The target is the asymmetrical bis(5'-nucleosyl)-tetraphosphatase from the Parcubacteria group.

Target sequence: MRYNKIPENFNPRFEIASCFIECDGKIILLQRHREKSQGGRWGLPAGKVQKGESIEKAVLREVREETGLDIPEEKISYFGKTFHHHGDYDFVFHMFSTTFGSLPKIRINTYEHKEFAWKSPTEILAMEKAEIVEDLDDVCKLFYNIHA

Starting minibinder: SEEIQRLVSAIFYIVLAQGNRYPPVQTLVGRLVVTAGRYKRDPGAREESRQRMLVIVAQLMVAVTEYMKIDDNPDLQRVLDLLKELERELRAQ

In silico complex, binder last:
Amino acid sequence: MRYNKIPENFNPRFEIASCFIECDGKIILLQRHREKSQGGRWGLPAGKVQKGESIEKAVLREVREETGLDIPEEKISYFGKTFHHHGDYDFVFHMFSTTFGSLPKIRINTYEHKEFAWKSPTEILAMEKAEIVEDLDDVCKLFYNIHA
Amino acid sequence: SEEIQRLVSAIFYIVLAQGNRYPPVQTLVGRLVVTAGRYKRDPGAREESRQRMLVIVAQLMVAVTEYMKIDDNPDLQRVLDLLKELERELRAQ
């Protein structure tokens, strides 16, 4: 994983738009269905950017589809992107954030995700690697500037 | 500031190393990290975030000192000392 600098020989197959949805010191995580890729693991609201779609539109669409939240575009902020060089594929991971003053009502798409939870960075970094989607811990460290 | 971020990160890692030993402290440190993140990235929320961090630091000092009464873990004193430094930095802004 590399922040802001494109790696040499980087050939991205897709781009992901994701969102840190914050409330009261926690962020929302979604648990993937066991039948899905990385099934049973917890991750951010996220999905692939479609052809001809801006990353802003992609993150708003994925957040709505996965959590039921309709967030105005002026309420999301872009943090940055990481470059992921894995096995037979490369991808770009875009990070947005938004903050709620009080806990919003969540309506998950039960065909995509099993459940949701609000977790703090402390709770997320205490989770076993097998419980979280790949690189969730590293992107949390980056986003919250928590480095040893 | 850079010093605020350094202090928050130091507190975070000491508390993370404790596992689930001090649940109220874990919760408050999580809130501290998220609020410090907003302080750094959102100039429009900087003063609000600074004030929130001061409240969280006060709550952490109470929680840590209560545990120090019943637990001889030297890492609790380390956290308390860092919280005092963080409070001074936040008030100096």

Every structure and effect described here comes from computational prediction rather than measurement.

## Position 34

Does isoleucine in place of the binder's Val34 damage the interface? No, binding likely holds. Valine lies against the target's Glu22, Gly25, Pro121 and Tyr144, and the slightly larger isoleucine keeps these neighbours and adds Lys26, to no evident benefit. The starting design remains the template, the best design so far.

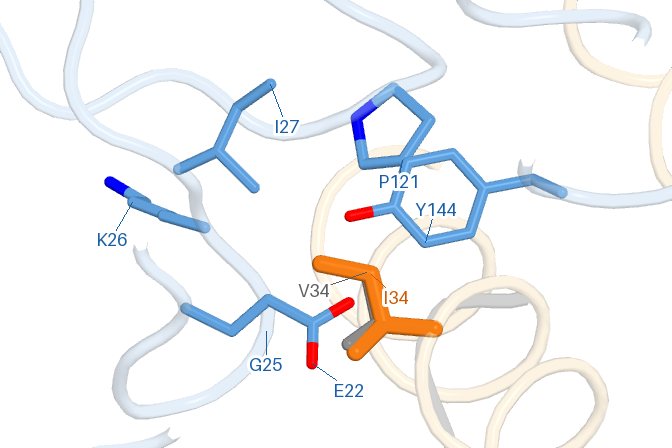
Isoleucine (orange) replaces Val34 (gray) near the target's Glu22, Gly25, Pro121 and Tyr144 (blue). In every panel, a dashed line is a polar contact in that particular model; some don't hold up in repeat predictions, and the text doesn't count them.

## Position 9

Would tyrosine in place of Ser9 leave binding unaffected? No, predicted binding drops sharply. Serine, on the binder's first helix, hydrogen-bonds to the backbone of the target's His147. The variant cannot be placed reliably, perhaps because a bulky ring does not fit so close to that backbone.

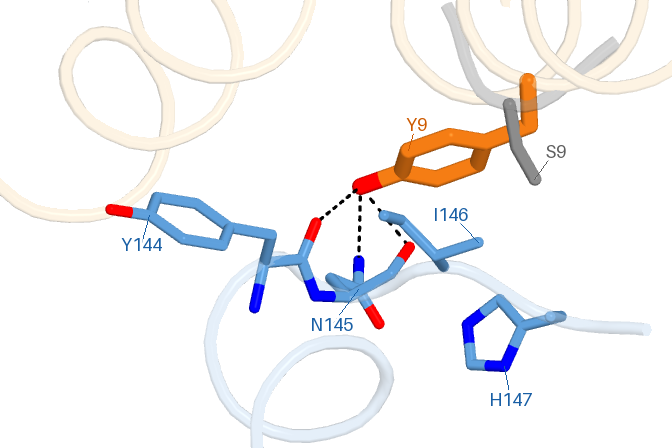
Tyrosine replaces Ser9 beside the target's Tyr144 through His147.

## Position 41

Could aspartate in place of Arg41 cost the binder some grip? Yes, the predicted grip loosens. From the second helix, arginine forms a salt bridge with the target's Glu22 and touches Phe143. Aspartate is shorter and oppositely charged, so it probably serves neither partner, though the variant's position is uncertain.

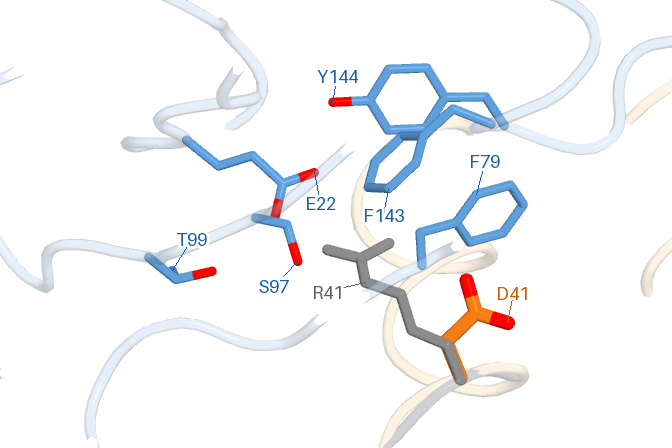
Aspartate replaces Arg41 near the target's Glu22 and Phe143, with the variant laid onto the template's pose.

## Positions 13 and 37

Do phenylalanine in place of Tyr13 and methionine in place of Gly37 harm the interface? No, they likely benefit binding greatly. The ring at 13 still meets the target's Ile146, His147 and Ala148, while methionine reaches Phe143 and Tyr144, where glycine made no lasting contact. The binder's Arg41 trades its salt bridge for hydrogen bonds to the target's Leu142 and Phe143 backbone, Lys40 bonds to the target's Asn145, and Arg31 loses its salt bridge to the target's Asp24.

Covering aromatic surface plausibly helps, but the credit cannot be divided between the replacements. This variant becomes the template.

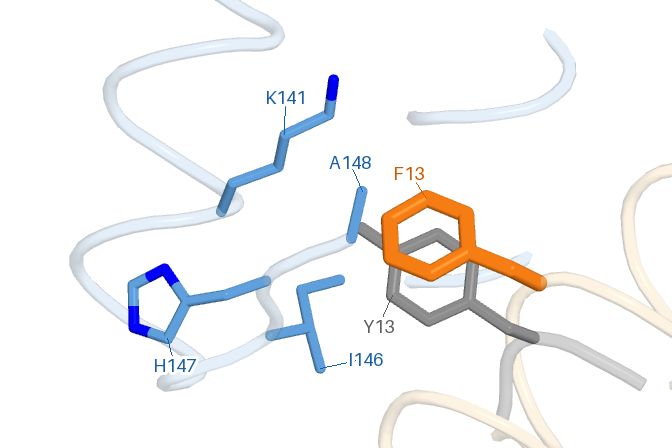
Phenylalanine replaces Tyr13 beside the target's Lys141, Ile146, His147 and Ala148.

## Positions 9 and 12

Is binding indifferent to arginine in place of Ser9 with alanine in place of Phe12? No, it is predicted to fall. Arginine gives up the bond to the target's His147 backbone and only grazes Asn145 and His147. Alanine loses phenylalanine's contacts with the target's Pro121, Thr122, Leu125 and Ile146, a largely hydrophobic patch. Either loss could be responsible, and the template stands.

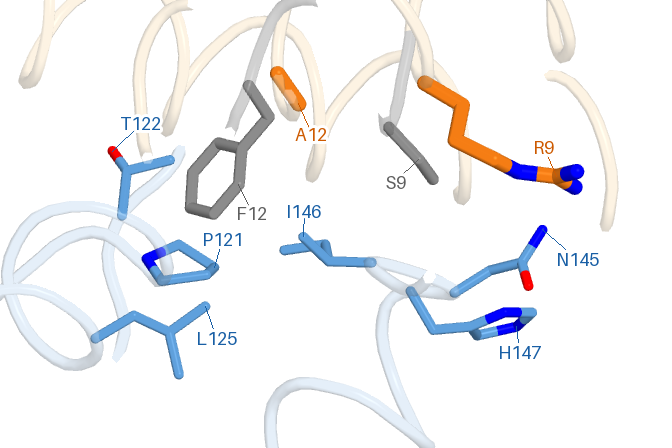
Alanine replaces Phe12 and arginine replaces Ser9 near the target's Pro121, Leu125, Ile146 and His147.

## Position 27

Could aspartate in place of Thr27 weaken the binder's hold? No, the modelled hold tightens. Neither side chain, on the second helix, touches the target consistently, so contacts do not explain the gain. Asp27 joins the template.

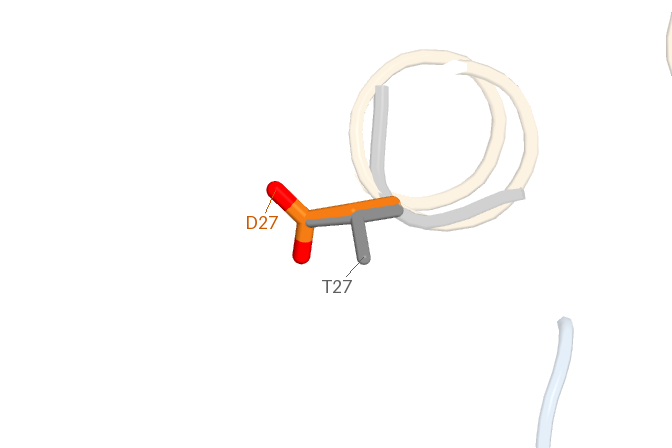
Aspartate replaces Thr27, with no target residue close enough to be drawn.

## Position 5

Does arginine in place of Gln5 hurt the interface? Yes, binding likely suffers badly. Glutamine hydrogen-bonds to the target's Asn145, whereas arginine merely brushes Asn145, Ile146 and Ala148. The binder shifts, losing the bond from its Ser9 and the contact between its Phe12 and the target's Ile146. Glutamine may help keep the first helix aligned with the target's tail.

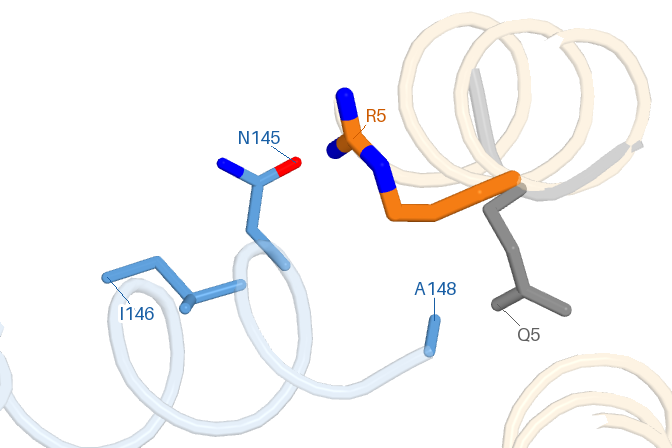
Arginine replaces Gln5 near the target's Asn145, Ile146 and Ala148, with the old binder laid onto the new pose.

## Positions 16 and 34

Would isoleucine in place of Leu16 and phenylalanine in place of Val34 leave binding as it is? No, a steep drop is predicted. Isoleucine keeps leucine's contacts with the target's Leu125 and Ala126. Phenylalanine keeps the target's Tyr144 but leaves Gly25 and Pro121 for Glu22 and Phe143, and the binder's Gly30 loses its backbone hydrogen bond to the target's Thr122. Since isoleucine was tolerated at 34, the ring may simply be too large, though the replacement at 16 could also contribute.

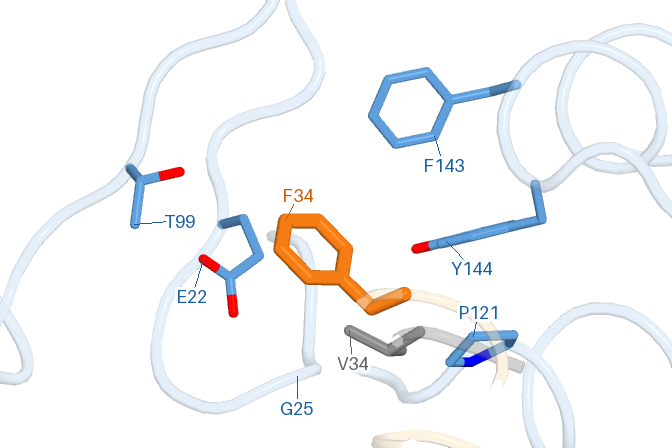
Phenylalanine replaces Val34 among the target's Glu22, Gly25, Pro121, Phe143 and Tyr144.

## Positions 12 and 41

Might isoleucine in place of Phe12, with glutamine in place of Arg41, cost some grip? Yes, the predicted grip loosens greatly, and no dependable arrangement emerges. Isoleucine may cover the target's Pro121 and Leu125 less well than a flat ring. Glutamine may be too short to match arginine, which in this template touches the target's Phe79 and bonds to the Phe143 backbone. The effects cannot be separated.

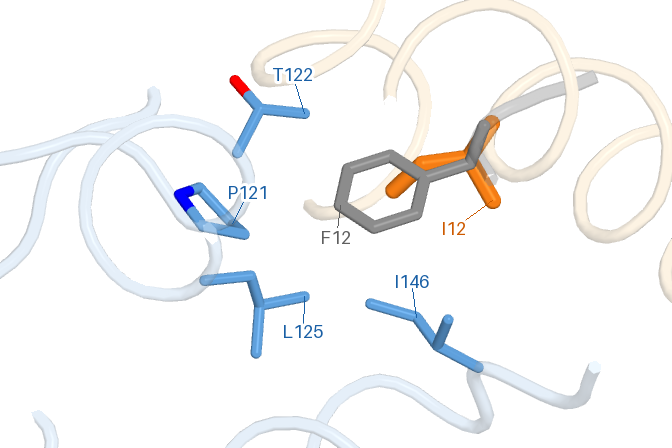
Isoleucine replaces Phe12 beside the target's Pro121, Thr122, Leu125 and Ile146.

## Position 12

Does tyrosine in place of Phe12 damage the interface? Yes, binding likely suffers severely. The only addition is a hydroxyl, yet the model can no longer seat the binder with confidence. The patch around the target's Pro121, Leu125 and Ile146 seems to need a close nonpolar fit, with little room for that group.

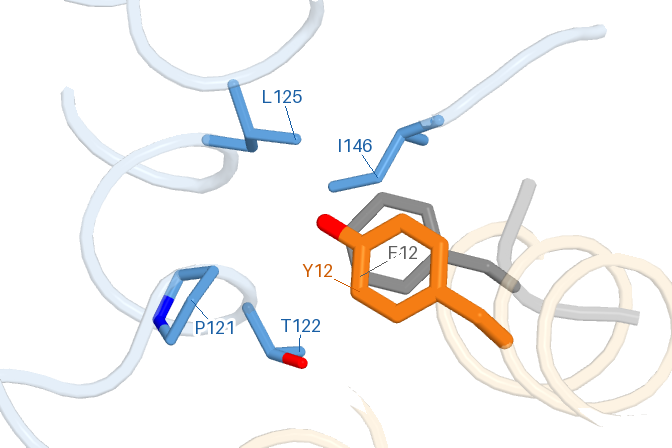
Tyrosine replaces Phe12 beside the target's Pro121, Thr122, Leu125 and Ile146.

## Positions 12 and 41 again

Is it true that methionine in place of Phe12 and histidine in place of Arg41 make no difference? No, computed binding falls steeply, and the binding geometry is unresolved. Methionine is hydrophobic but lacks the ring that covered the target's Pro121 and Leu125, while histidine lacks arginine's reach toward the target's Phe79 and Phe143. Either mismatch might account for the result.

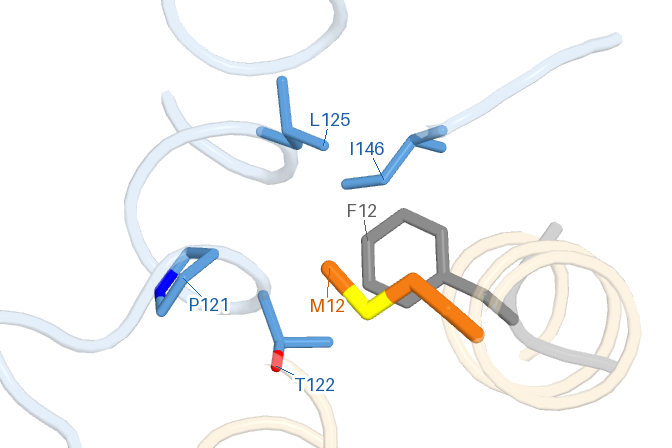
Methionine replaces Phe12 beside the target's Pro121, Thr122, Leu125 and Ile146.

## Position 31

Could tryptophan in place of Arg31 loosen the grip? Yes, it is predicted to loosen a great deal. In the template, arginine only skims the target's Asp24, and the variant has no trustworthy placement. So faint a contact does not explain so large a loss.

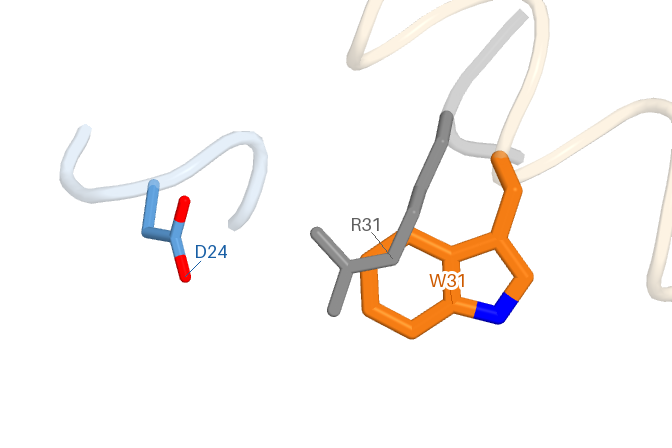
Tryptophan replaces Arg31 near the target's Asp24.

## Positions 13 and 16

Do methionine in place of Phe13 and glutamine in place of Leu16 impair the interface? Yes, binding likely suffers. Phenylalanine rests against the target's Lys141, His147 and Ala148, but methionine makes only glancing contact with Ile146 and Ala148. Glutamine leaves the target's Leu125 and Ala126 to bond with the Thr122 backbone, and the binder's Gly30 loses its own bond to Thr122. The new hydrogen bond apparently cannot repay these combined losses.

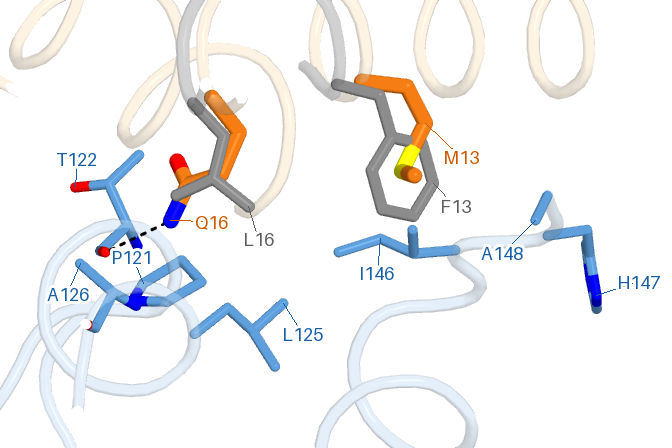
Glutamine replaces Leu16 and methionine replaces Phe13 near the target's Thr122, Leu125, Ala126, Ile146 and Ala148.

## Position 37

Would glutamine in place of Met37 leave binding unchanged? No, predicted binding declines. Methionine lies against the target's Phe143 and Tyr144. Glutamine keeps the tyrosine contact and hydrogen-bonds to the Phe143 backbone, while the binder's Arg41 loses its bond there. With the side chains similar in length, this suggests that the aromatic surface prefers a nonpolar partner.

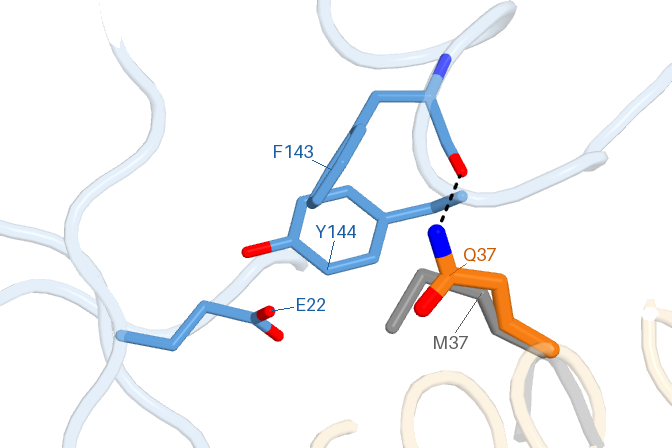
Glutamine replaces Met37 near the target's Glu22, Phe143 and Tyr144.

## Position 30

Could aspartate in place of Gly30 cost the binder some of its hold? No, the predicted hold strengthens. Glycine offers only a backbone hydrogen bond to the target's Thr122. Aspartate bonds to Ser120 and to Thr122, including its backbone, and nestles against both residues and Pro121. These lie at the start of a target helix, where hydroxyls and free backbone NH groups typically suit a carboxylate. The binder's Arg38 also gains a salt bridge to the target's Glu22. This variant becomes the template.

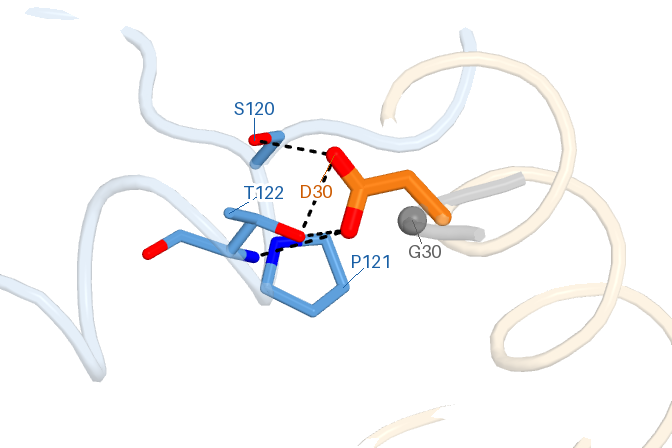
Aspartate replaces Gly30 beside the target's Ser120, Pro121 and Thr122.

## Positions 5 and 41

Do arginine in place of Gln5 and methionine in place of Arg41 damage the interface? Yes, binding likely suffers heavily, and the binder's placement becomes uncertain. Gln5 bonded to the target's Asn145, and Arg41 to the Leu142 and Phe143 backbone, which a methionine side chain cannot do. Arginine at 5 already caused a large predicted loss alone, so methionine's share is unknown. The template stays.

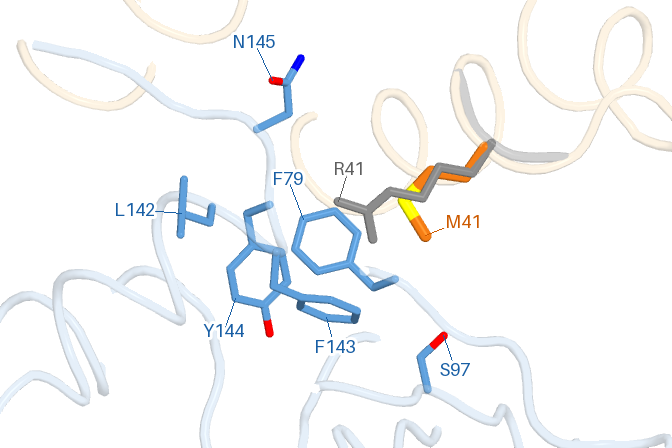
Methionine replaces Arg41 near the target's Phe79, Leu142 and Phe143, with the variant laid onto the template's pose.

## What this target wants

The best design overall carries Phe13, Asp27, Asp30 and Met37, and is predicted to bind far better than the start.

Final sequence: SEEIQRLVSAIFFIVLAQGNRYPPVQDLVDRLVVTAMRYKRDPGAREESRQRMLVIVAQLMVAVTEYMKIDDNPDLQRVLDLLKELERELRAQ

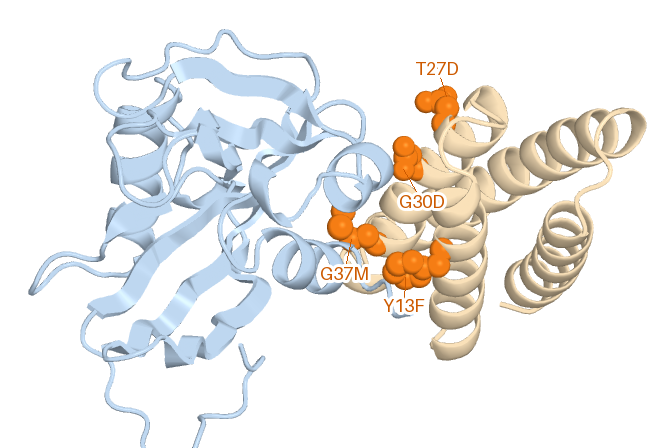
The final complex shows the target in pale blue, the binder in pale orange and the changed side chains as orange spheres.

The predictions favor nonpolar side chains over the target's helices and tail: phenylalanine at binder position 12 against Pro121, Leu125 and Ile146, and methionine at 37 against Phe143 and Tyr144. Phe13 along the tail and Leu16 against Leu125 and Ala126 complete this surface, though neither was changed alone. Position 34 accepts valine or isoleucine.

Around that core, they favor well-placed hydrogen bonds: Gln5 to the target's Asn145, Ser9 to its His147 backbone, Asp30 to its Ser120 and Thr122, and Arg41 to its Leu142 and Phe143 backbone. Aspartate at 27 also helps, for no evident reason.

They disfavor arginine at 5, bulky rings at 9, 31 and possibly 34, an added hydroxyl at 12, glutamine at 37 and aspartate at 41.